Engineer: The target is a CBS domain-containing protein from Halobacteria, and the binder is a 92-residue minibinder.

Target sequence: MPVGDLATEDVVTVDPSTTIKEIAQQFSSEGVGSVVVVEDGEPRGIVTDREIALAVGEHDDISEMTAEDVMAENPETINQNEEGFAVAKKLGEAKVRRLPVVDDDGKLVGIVTLDDVVATVGEEMTSIADVIESQSPGYSA

Starting binder sequence: GEEEELLREIREMSDVLKYISNHEDMSKLSNDEFYELLLLLFFSREFFVKFARFYLKHNNKELKEMMKIFRKNFEEFERELLRSIDSRDFKY

Predicted complex (target, then binder):
């Protein structure tokens, strides 16, 4: 099972200069809990509600703060052609819930989450079971 | 024979999945223990595919019934694992 089958291509991105107010608006409007900070097509960071909450606690005025100011820098990534076991291992070793997915040039092509990994294996099991049921002539219920 | 061994193996794996689902609070596991269960999820998928191929080749009714039980226990295991993700602390 390649990583590309586990990943969502509909990843929400921002550039480094995007304000955290704009990022919070993206969380609400897109229904997401994180954005990938991208420069020249490459992931530079990740901003979650955790990073914004920490900034609120550390600074008197956050109105001009940007993605670059608050992001978790240089996130672990995974290549779209790697196998699903590699995703599980990287998620565990990095202690993260998600990984940006990149192509061979390091360009962002999606995001994979621990939630999606678990759900996708379950969906695959269902599909296999349905094939078995369709291929079982002569058995009666 | 080979069929009897496969029936025993699928039953044993199914029982392991059921036991873990019923006796482990996955939200309290260490990160290492949690990732062992994630690997078990992948091994269980590979295991199921192996037995599905044998069934399609040999058309064994008992194996088909055991695969249905395995699927049910796997779905419970998967559901509990998925539920536990929200309770864990992640870097991002």
């Amino acid at each position: 099972m390649p990583v590309g089958d586990l990943a969502t291509e509909d990843v929400v991105t921002v550039d480094p200069s995007t304000t955290i107010k704009e990022i919070a608006q993206q969380f609400s409007s897109e229904g997401v809990g994180s954005v990938v900070v991208v420069e020249d097509g490459e992931p530079r960071g990740i901003v979650t509600d955790r990073e914004i909450a920490l900034a609120v606690g550390e600074h008197d005025d956050i109105s001009e703060m940007t993605a670059e100011d608050v992001m978790a820098e240089n996130p672990e990534t995974i290549n779209q052609n790697e196998e699903g076991f590699a995703v599980a291992k990287k998620l565990g070793e990095a202690k993260v819930r998600r990984l940006p997915v990149v192509d061979d040039d390091g360009k962002l092509v999606g995001i994979v989450t621990l939630d999606d990994v678990v759900a996708t294996v379950g969906e695959e099991m269902t599909s296999i079971a349905d094939v078995i049921e369709s291929q079982s002539p002569g058995y009666s219920a | 024979g080979e069929e009897e061994e496969l029936l025993r193996e699928i039953r044993e794996m199914s029982d392991v999945l059921k036991y873990i689902s019923n006796h482990e609070d996955m939200s309290k596991l260490s990160n290492d223990e949690f990732y062992e269960l994630l690997l078990l999820l992948f091994f269980s998928r590979e295991f199921f595919v192996k037995f599905a191929r044998f069934y399609l080749k040999h058309n064994n009714k008992e194996l088909k019934e055991m695969m249905k039980i395995f699927r049910k226990n796997f779905e419970e295991f998967e559901r509990e694992l998925l539920r536990s993700i929200d309770s864990r602390d992640f870097k991002y």

Engineer: Structures and binding effects alike are computed, the latter judged in silico by how a model rates the interface, and nothing here is measured. The first mutant combines L41M, K61P and E78H. On the binder's helix 2, L41 lies against the target's V118 and V121. On helix 3, K61 has no lasting target contact, while E78 rests on V118 and its side chain hydrogen-bonds to the backbone of the target's G122. Is this variant going to bind the target worse?

Analyst: No, better, according to the prediction. M41 keeps both valines, and P61 still touches nothing lasting. H78 now hydrogen-bonds to the backbone of the target's V118 and lies against both V118 and G122. That fuller contact may help, but three mutations arrive together, so none earns the credit alone. All three carry forward.

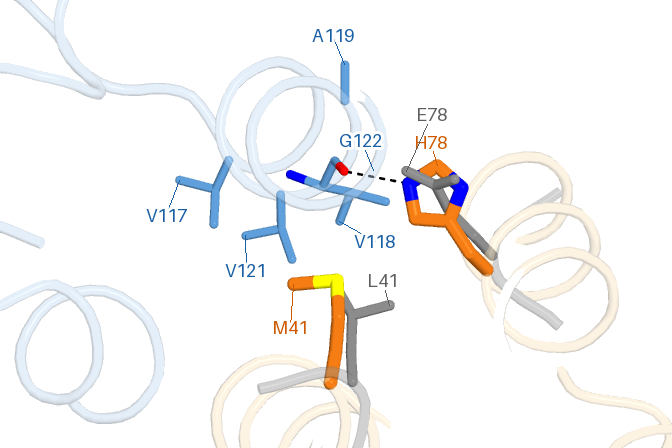
Close-up of E78H and L41M beside the target's V117, V118, A119, V121 and G122, with the old side chains gray, the new ones orange and the target's residues blue. Only one of the repeated predictions is pictured each time, with dashes for its possible hydrogen bonds; the text goes by what most predictions agree on, which may be fewer bonds.

Engineer: On that new best design, the next mutant has Y35Q, M41L and I85V. Y35, on helix 2, sits on the target's G92. M41 covers V118 and V121. I85, on helix 3, reaches the target's R97, L114, D115 and V118. If these were the only differences from the best design so far, would binding remain the same?

Analyst: No, it is predicted to decrease. Q35 gains a hydrogen bond to the backbone of the target's K89 and touches K89 and G92. L41 holds the same two valines as before. V85 keeps only L114. The smaller valine's lost contacts are a possible reason, though the trio can't be separated. The best design stays as it was.

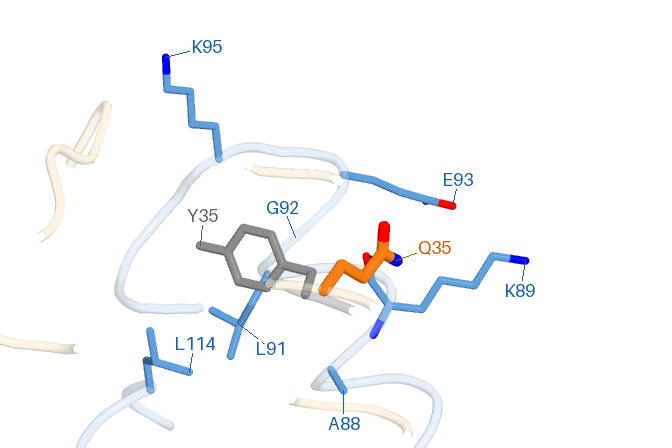
Close-up of Y35Q beside the target's A88, K89, L91, G92, E93, K95 and L114.

Engineer: Now a single mutation, L56R. L56 is on helix 2 and only grazes the target's Q135 and P137. Should L56R be considered a gain-of-binding variant?

Analyst: No, binding is predicted to be neutral. R56 has no lasting contact with the target. Since L56 touches so little here, there is probably not much to lose by swapping it for a charged residue. L56 stays.

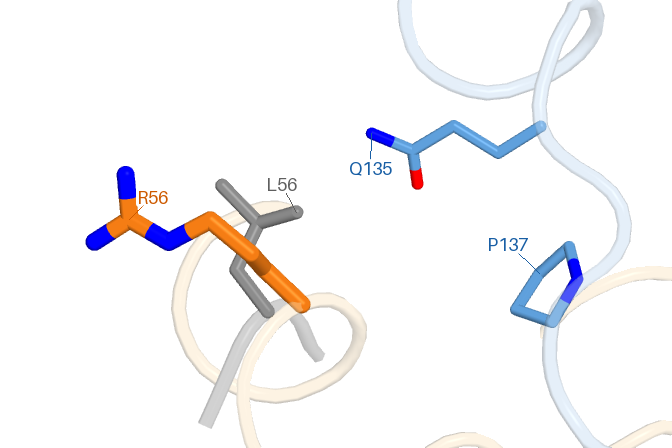
Close-up of L56R beside the target's Q135 and P137.

Engineer: Next is R71K alone, on helix 3. R71 rests on the target's A129 and forms salt bridges with the target's D130 and E133. How does R71K alter the way the binder recognises the target?

Analyst: Predicted recognition is essentially unchanged. K71 still lies on A129, but both salt bridges disappear from the model. The inference is that those charge pairs add little to the predicted binding. R71 stays for now.

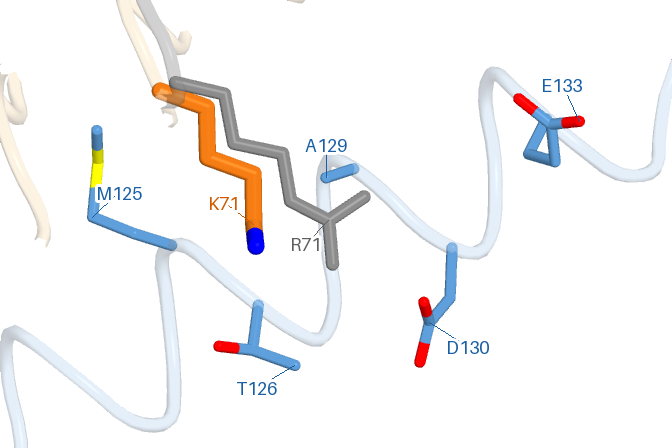
Close-up of R71K beside the target's M125, T126, A129, D130 and E133.

Engineer: The next mutant joins Y35F, N59L and R71N. Y35 touches the target's G92. N59, in a loop, has no lasting contact. R71 has A129 and the two salt bridges you just described. Does this combination strengthen or weaken the complex with the target?

Analyst: The prediction is that it strengthens it. F35 now covers the target's L91 as well as G92. L59 rests on P137, and its backbone pairs with that of G138. N71 keeps A129 without the salt bridges. Losing tyrosine's polar hydroxyl may suit the greasy L91, but the gain belongs to the set. F35, L59 and N71 join M41, P61 and H78 in the best design so far.

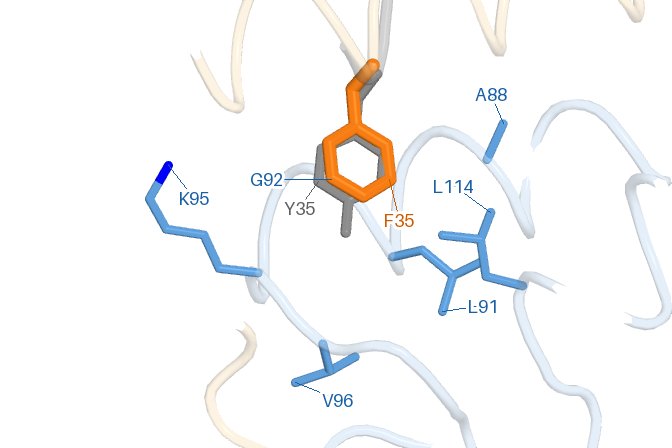
Close-up of Y35F beside the target's A88, L91, G92, K95, V96 and L114.

Engineer: From there, a mutant with L39D, F74Y and H78S. L39, on helix 2, brushes the target's F85 and A88. F74, on helix 3, lies against M125. H78 has its hydrogen bond to the V118 backbone and its contacts with V118 and G122. Is this variant going to bind the target worse?

Analyst: Yes, worse, by prediction. D39 has no lasting contact, Y74 keeps M125, and S78 merely skims V118, without the hydrogen bond. An acid beside greasy F85 and A88 is a poor match, and serine is too small to replace histidine's contacts. Either could contribute, but the mutant can't say which does. None of the three is kept.

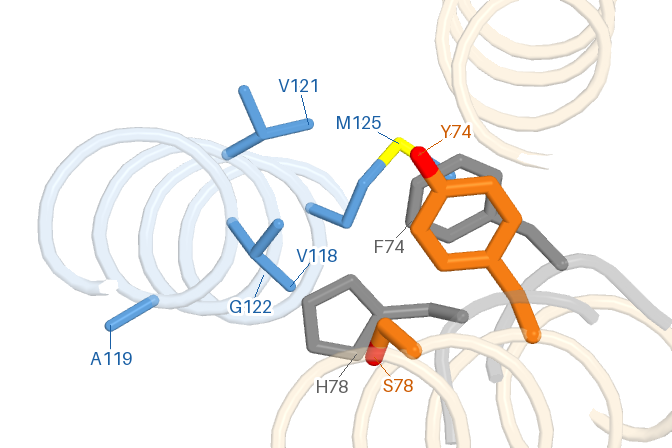
Close-up of H78S and F74Y beside the target's V118, A119, V121, G122 and M125.

Engineer: Another helix 2 set: L38V, F42Y and E46L. L38 lies on the target's A88 and L114. F42 is in the middle of G84, F85, A88, V117 and V121. E46 only skims F85. If these were the only differences from the best design so far, would binding remain the same?

Analyst: Yes, it is predicted to remain about the same. V38 now just grazes A88, and L46 has no lasting contact. Y42 keeps all five of F42's neighbours and adds a hydrogen bond to the backbone of the target's G84. Tyrosine's similar size and aromatic ring probably explain why those contacts survive. The best design is unchanged.

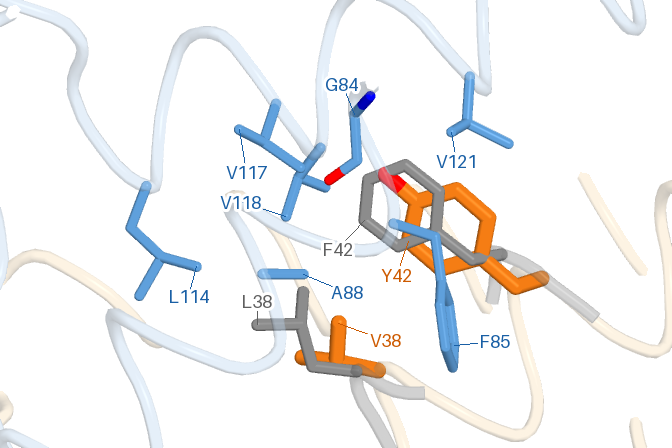
Close-up of F42Y and L38V beside the target's G84, F85, A88, L114, V117, V118 and V121.

Engineer: Next come K64F, I85A and K91M. K64, on helix 3, touches the target's I132, E133 and P137, and its side chain hydrogen-bonds to the backbones of E133 and Q135. I85 covers R97, L114, D115 and V118. K91, in the C-terminal loop, lies on V96 and pairs backbone to backbone with the target's K95. Should this be considered a gain-of-binding variant?

Analyst: No, it is predicted to lose binding. F64 touches I132, E133 and S136 but has no hydrogen bonds. A85 keeps only L114 through its side chain, though its backbone now bonds to R97. M91 retains the backbone pairing and loses V96. Alanine's small size and phenylalanine's lack of polar groups fit the losses, but the three effects stay entangled. Nothing carries forward.

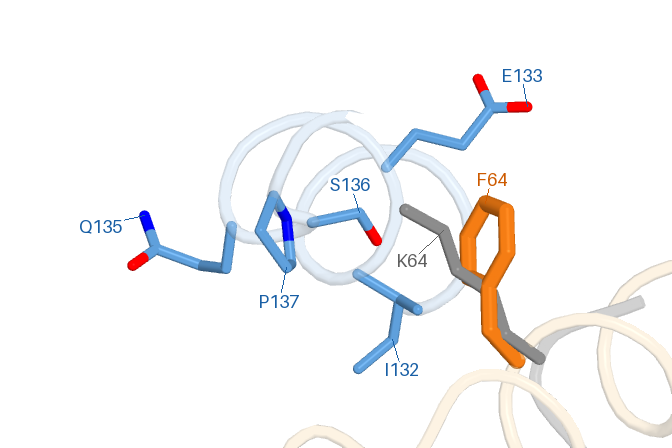
Close-up of K64F beside the target's I132, E133, Q135, S136 and P137.

Engineer: Then F34W, L82F and Y92L. F34, on helix 2, lies on the target's L114, and L82, on helix 3, lies on V118. Y92, at the binder's C-terminus, touches I46, A72, P75 and V96. Its side chain hydrogen-bonds to the backbone of E76, and its backbone pairs with that of R97. How do these mutations alter the way the binder recognises the target?

Analyst: Predicted recognition is about unchanged. W34 keeps L114, and F82 adds D115 to V118. L92 loses P75 and the bond to E76, but holds I46, A72, V96 and the backbone pairing. Leucine is greasy enough to keep much of that contact, which may limit the cost. The best design stands.

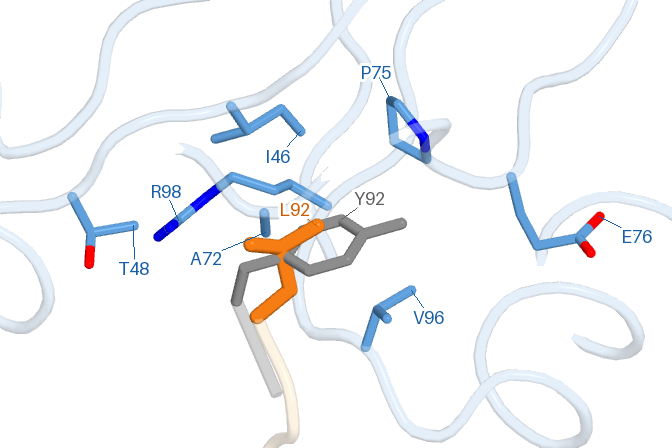
Close-up of Y92L beside the target's I46, T48, A72, P75, E76, V96 and R98.

Engineer: The same loop residue changes again in a mutant with F42M, D86R and Y92N. F42 has its five neighbours, and Y92 has the contacts just listed. D86, on helix 3, forms a salt bridge with the target's R97 but sits near the like-charged D115. Does this set strengthen or weaken the complex with the target?

Analyst: It is predicted to do neither. M42 holds G84, F85 and V121. R86 only brushes R97, as expected when two positive charges meet. N92 keeps I46 and V96, and its backbone bonds to the target's R98. Gains and losses may be cancelling, but this mutant can't show that. None is adopted.

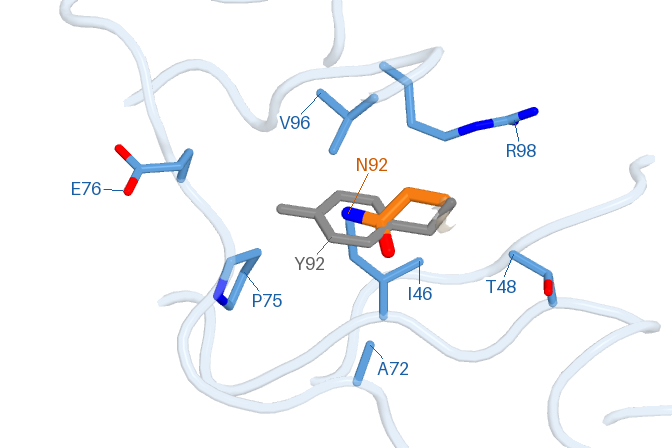
Close-up of Y92N beside the target's I46, T48, A72, P75, E76, V96 and R98.

Engineer: R45Y comes alone. R45, on helix 2, touches the target's M1, V121, E124 and M125, and forms a salt bridge with E124. Is the R45Y variant going to bind the target worse?

Analyst: No, about equally, by prediction. Y45 touches the same four residues and replaces the salt bridge with a hydrogen bond to E124. Tyrosine is both large and polar, which probably lets it stand in for arginine here. R45 remains.

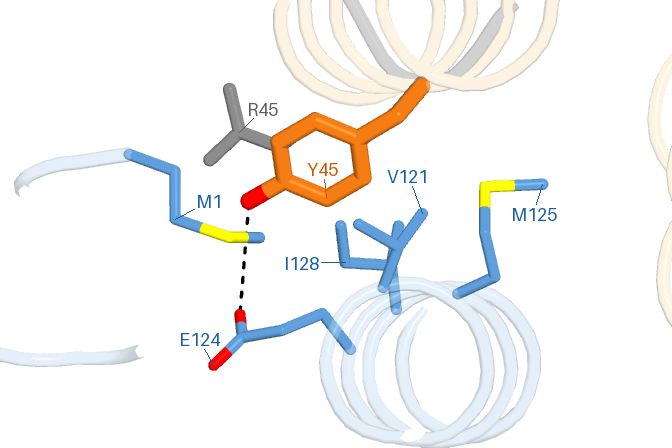
Close-up of R45Y beside the target's M1, V121, E124, M125 and I128.

Engineer: A52S is also alone. A52 is on helix 2, against the target's I132. If A52S were the only difference from the best design so far, would binding remain the same?

Analyst: Yes, the prediction has it about the same. S52 still rests on I132. The two side chains are close in size, so the small added polarity seems to be tolerated. A52 stays.

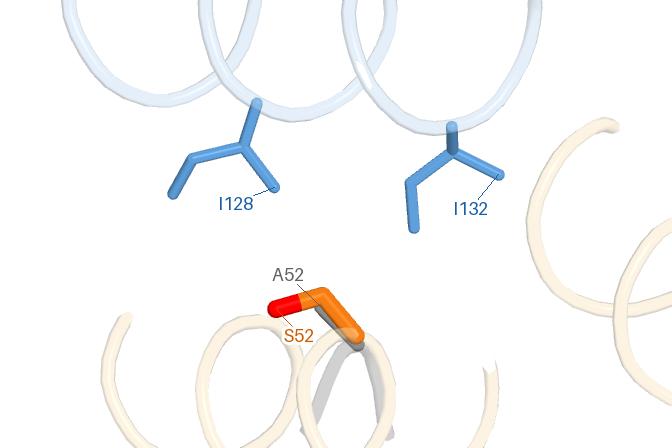
Close-up of A52S beside the target's I128 and I132.

Engineer: Back to position 56 with L56Q. In the current best design, L56 rests on the target's I132 and Q135. Should L56Q be considered a gain-of-binding variant?

Analyst: No, binding is predicted to be neutral. Q56 makes only light contact with V131, I132 and Q135. As with L56R, a polar side chain costs little, so this spot probably doesn't depend on a greasy one. L56 stays.

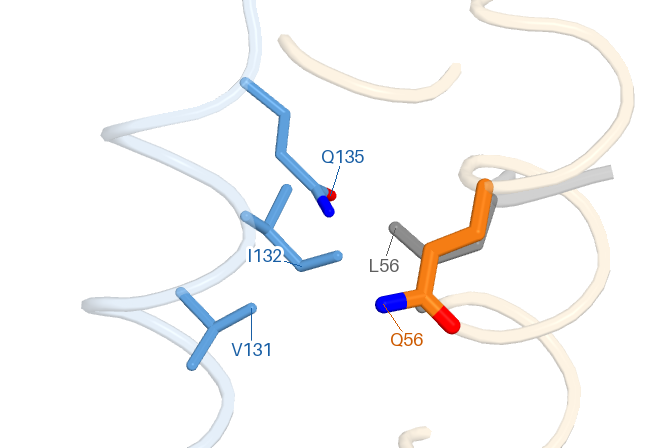
Close-up of L56Q beside the target's V131, I132 and Q135.

Engineer: Now three helix 3 mutations, M67D, N71I and L81P. M67 lies on the target's I132, N71 on A129, and L81 just grazes V118. How do they alter the way the binder recognises the target?

Analyst: Predicted recognition worsens greatly. The model no longer places the binder reliably, so there are no new contacts to interpret. M67D puts a charge where a greasy side chain met I132, and L81P puts a helix-breaking residue within a helix. Either could do harm, but the mutant doesn't separate them. All three are dropped.

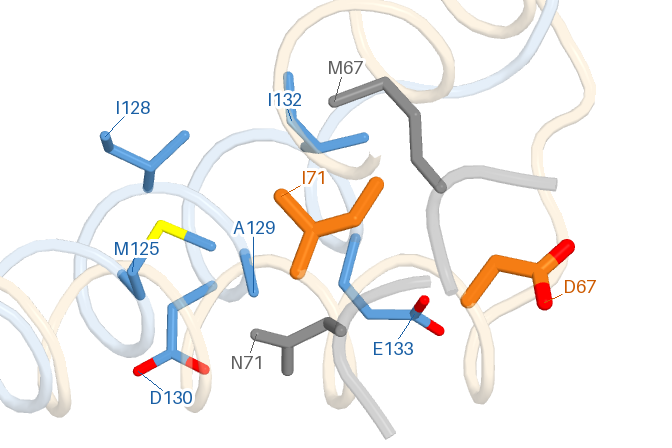
Close-up of N71I and M67D, laid onto the earlier design's pose, beside the target's M125, I128, A129, D130, I132 and E133.

Engineer: The next mutant has F42A, F74P and E75N. F42 still has its five neighbours, F74 lies on the target's M125, and E75, also on helix 3, skims T126. Does this strengthen or weaken the complex with the target?

Analyst: It is predicted to weaken it greatly. Again the binding arrangement is too uncertain to read contacts from. Alanine is far too small to fill F42's place, and that may matter, but F74P could be just as damaging. The best design doesn't change.

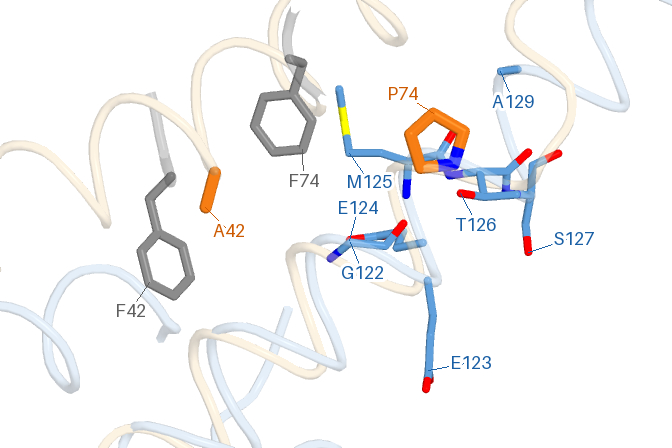
Close-up of F42A and F74P, laid onto the earlier design's pose, beside the target's G122, E123, E124, M125, T126, S127 and A129.

Engineer: F42M now comes by itself. F42 touches the target's G84, F85, A88, V117 and V121. Is the F42M variant going to bind the target worse?

Analyst: No, better, by prediction. M42 keeps G84, F85, A88 and V121 and gives up V117. Elsewhere, the binder's L39 reaches K89, F43 reaches F85, and D89 forms a salt bridge with R50. That salt bridge also appears in some neutral mutants, so it is not a sufficient explanation. Methionine is greasy like phenylalanine but not aromatic, and may simply fit better. M42 joins the best design so far.

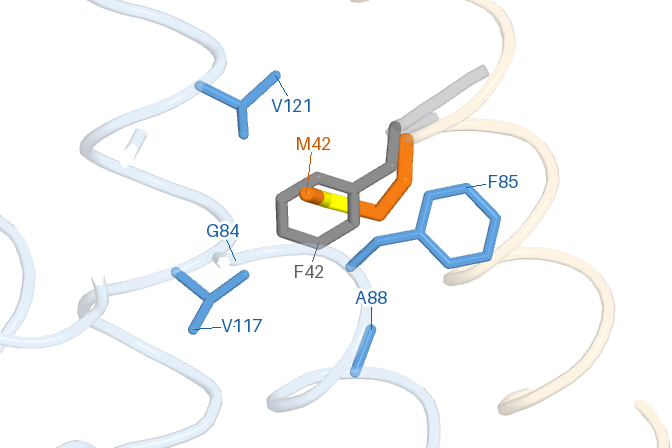
Close-up of F42M beside the target's G84, F85, A88, V117 and V121.

Engineer: On that design, L81R alone. L81, on helix 3, makes only light contact with the target's V118. If L81R were the only difference, would binding remain the same?

Analyst: No, it is predicted to decrease, and by a lot. The model offers no dependable placement, so R81's contacts can't be read. A bulky charge is a poor replacement for a greasy side chain near V118, yet so light a contact doesn't fully explain so large a loss. L81 stays.

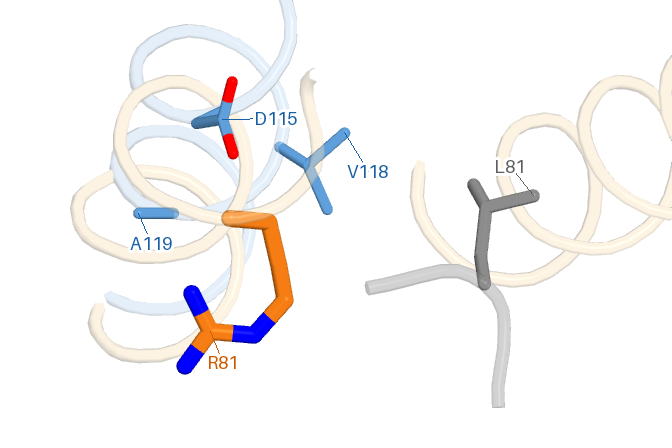
Close-up of L81R, laid onto the earlier design's pose, beside the target's D115, V118 and A119.

Engineer: One more helix 3 set: E65F, K68E and F70Y. E65 has no lasting contact, K68 grazes the target's E133, and F70 lies on M125. Should this be considered a gain-of-binding variant?

Analyst: No, it is predicted to lose binding heavily. The pose is again too uncertain to give contacts. K68E would set one negative charge near another, the target's E133, which may contribute, but the three mutations can't be told apart. They are not kept.

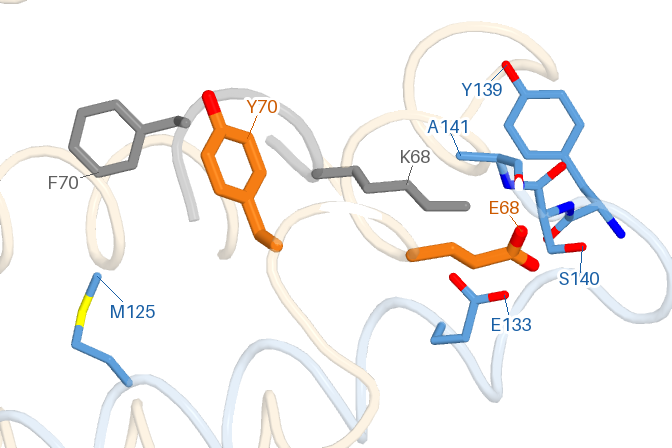
Close-up of F70Y and K68E, laid onto the earlier design's pose, beside the target's M125, E133, Y139, S140 and A141.

Engineer: That was the last mutant. Which design is the overall best?

Analyst: The one with Y35F, L41M, F42M, N59L, K61P, R71N and E78H. It is predicted to bind far better than the start, and its modelled interface is confident.

Final binder sequence: GEEEELLREIREMSDVLKYISNHEDMSKLSNDEFFELLLLMMFSREFFVKFARFYLKHLNPELKEMMKIFNKNFEEFHRELLRSIDSRDFKY

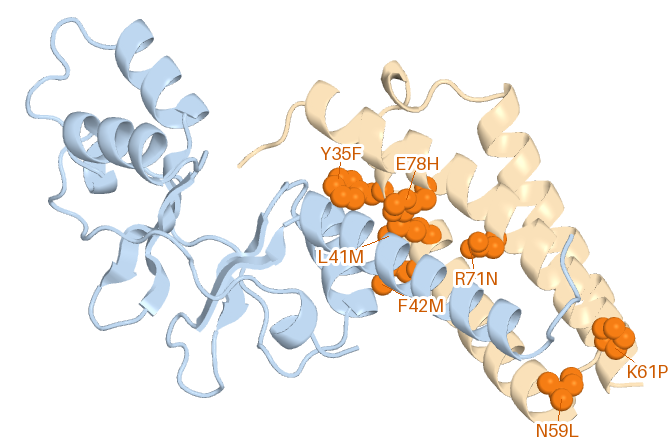
The whole final complex, with the target pale blue, the binder pale orange and the side chains that differ from the start shown as orange spheres.

Engineer: So what does this target want from a binder?

Analyst: The predictions favor a greasy face on helix 2 over the target's G84, F85, A88, L91, G92, L114, V118 and V121. Position 42 is the clearest case: methionine alone improves on phenylalanine, while tyrosine appears in a neutral set and alanine in a very poor one. At 35, phenylalanine looks better than tyrosine or glutamine, though always alongside other mutations.

On helix 3, the predictions favor leucine at 81, where arginine alone is very costly. They lean towards keeping isoleucine at 85, since valine and alanine both appear in weaker sets, and histidine at 78, which arrives in a better set and leaves in a worse one. Lysine at 64, with its bonds to the target's backbone, and greasy residues at 67, 70 and 74 also look worth keeping, on less certain evidence.

Some positions are forgiving. Tyrosine works about as well as arginine at 45, serine as well as alanine at 52, and arginine or glutamine as well as leucine at 56. At 71, arginine's salt bridges seem dispensable.

What to avoid, as the predictions have it, is a charge at 81. More tentatively, avoid an acid at 39, 67 or 68, proline at 74 or 81, and a side chain as small as alanine at 42.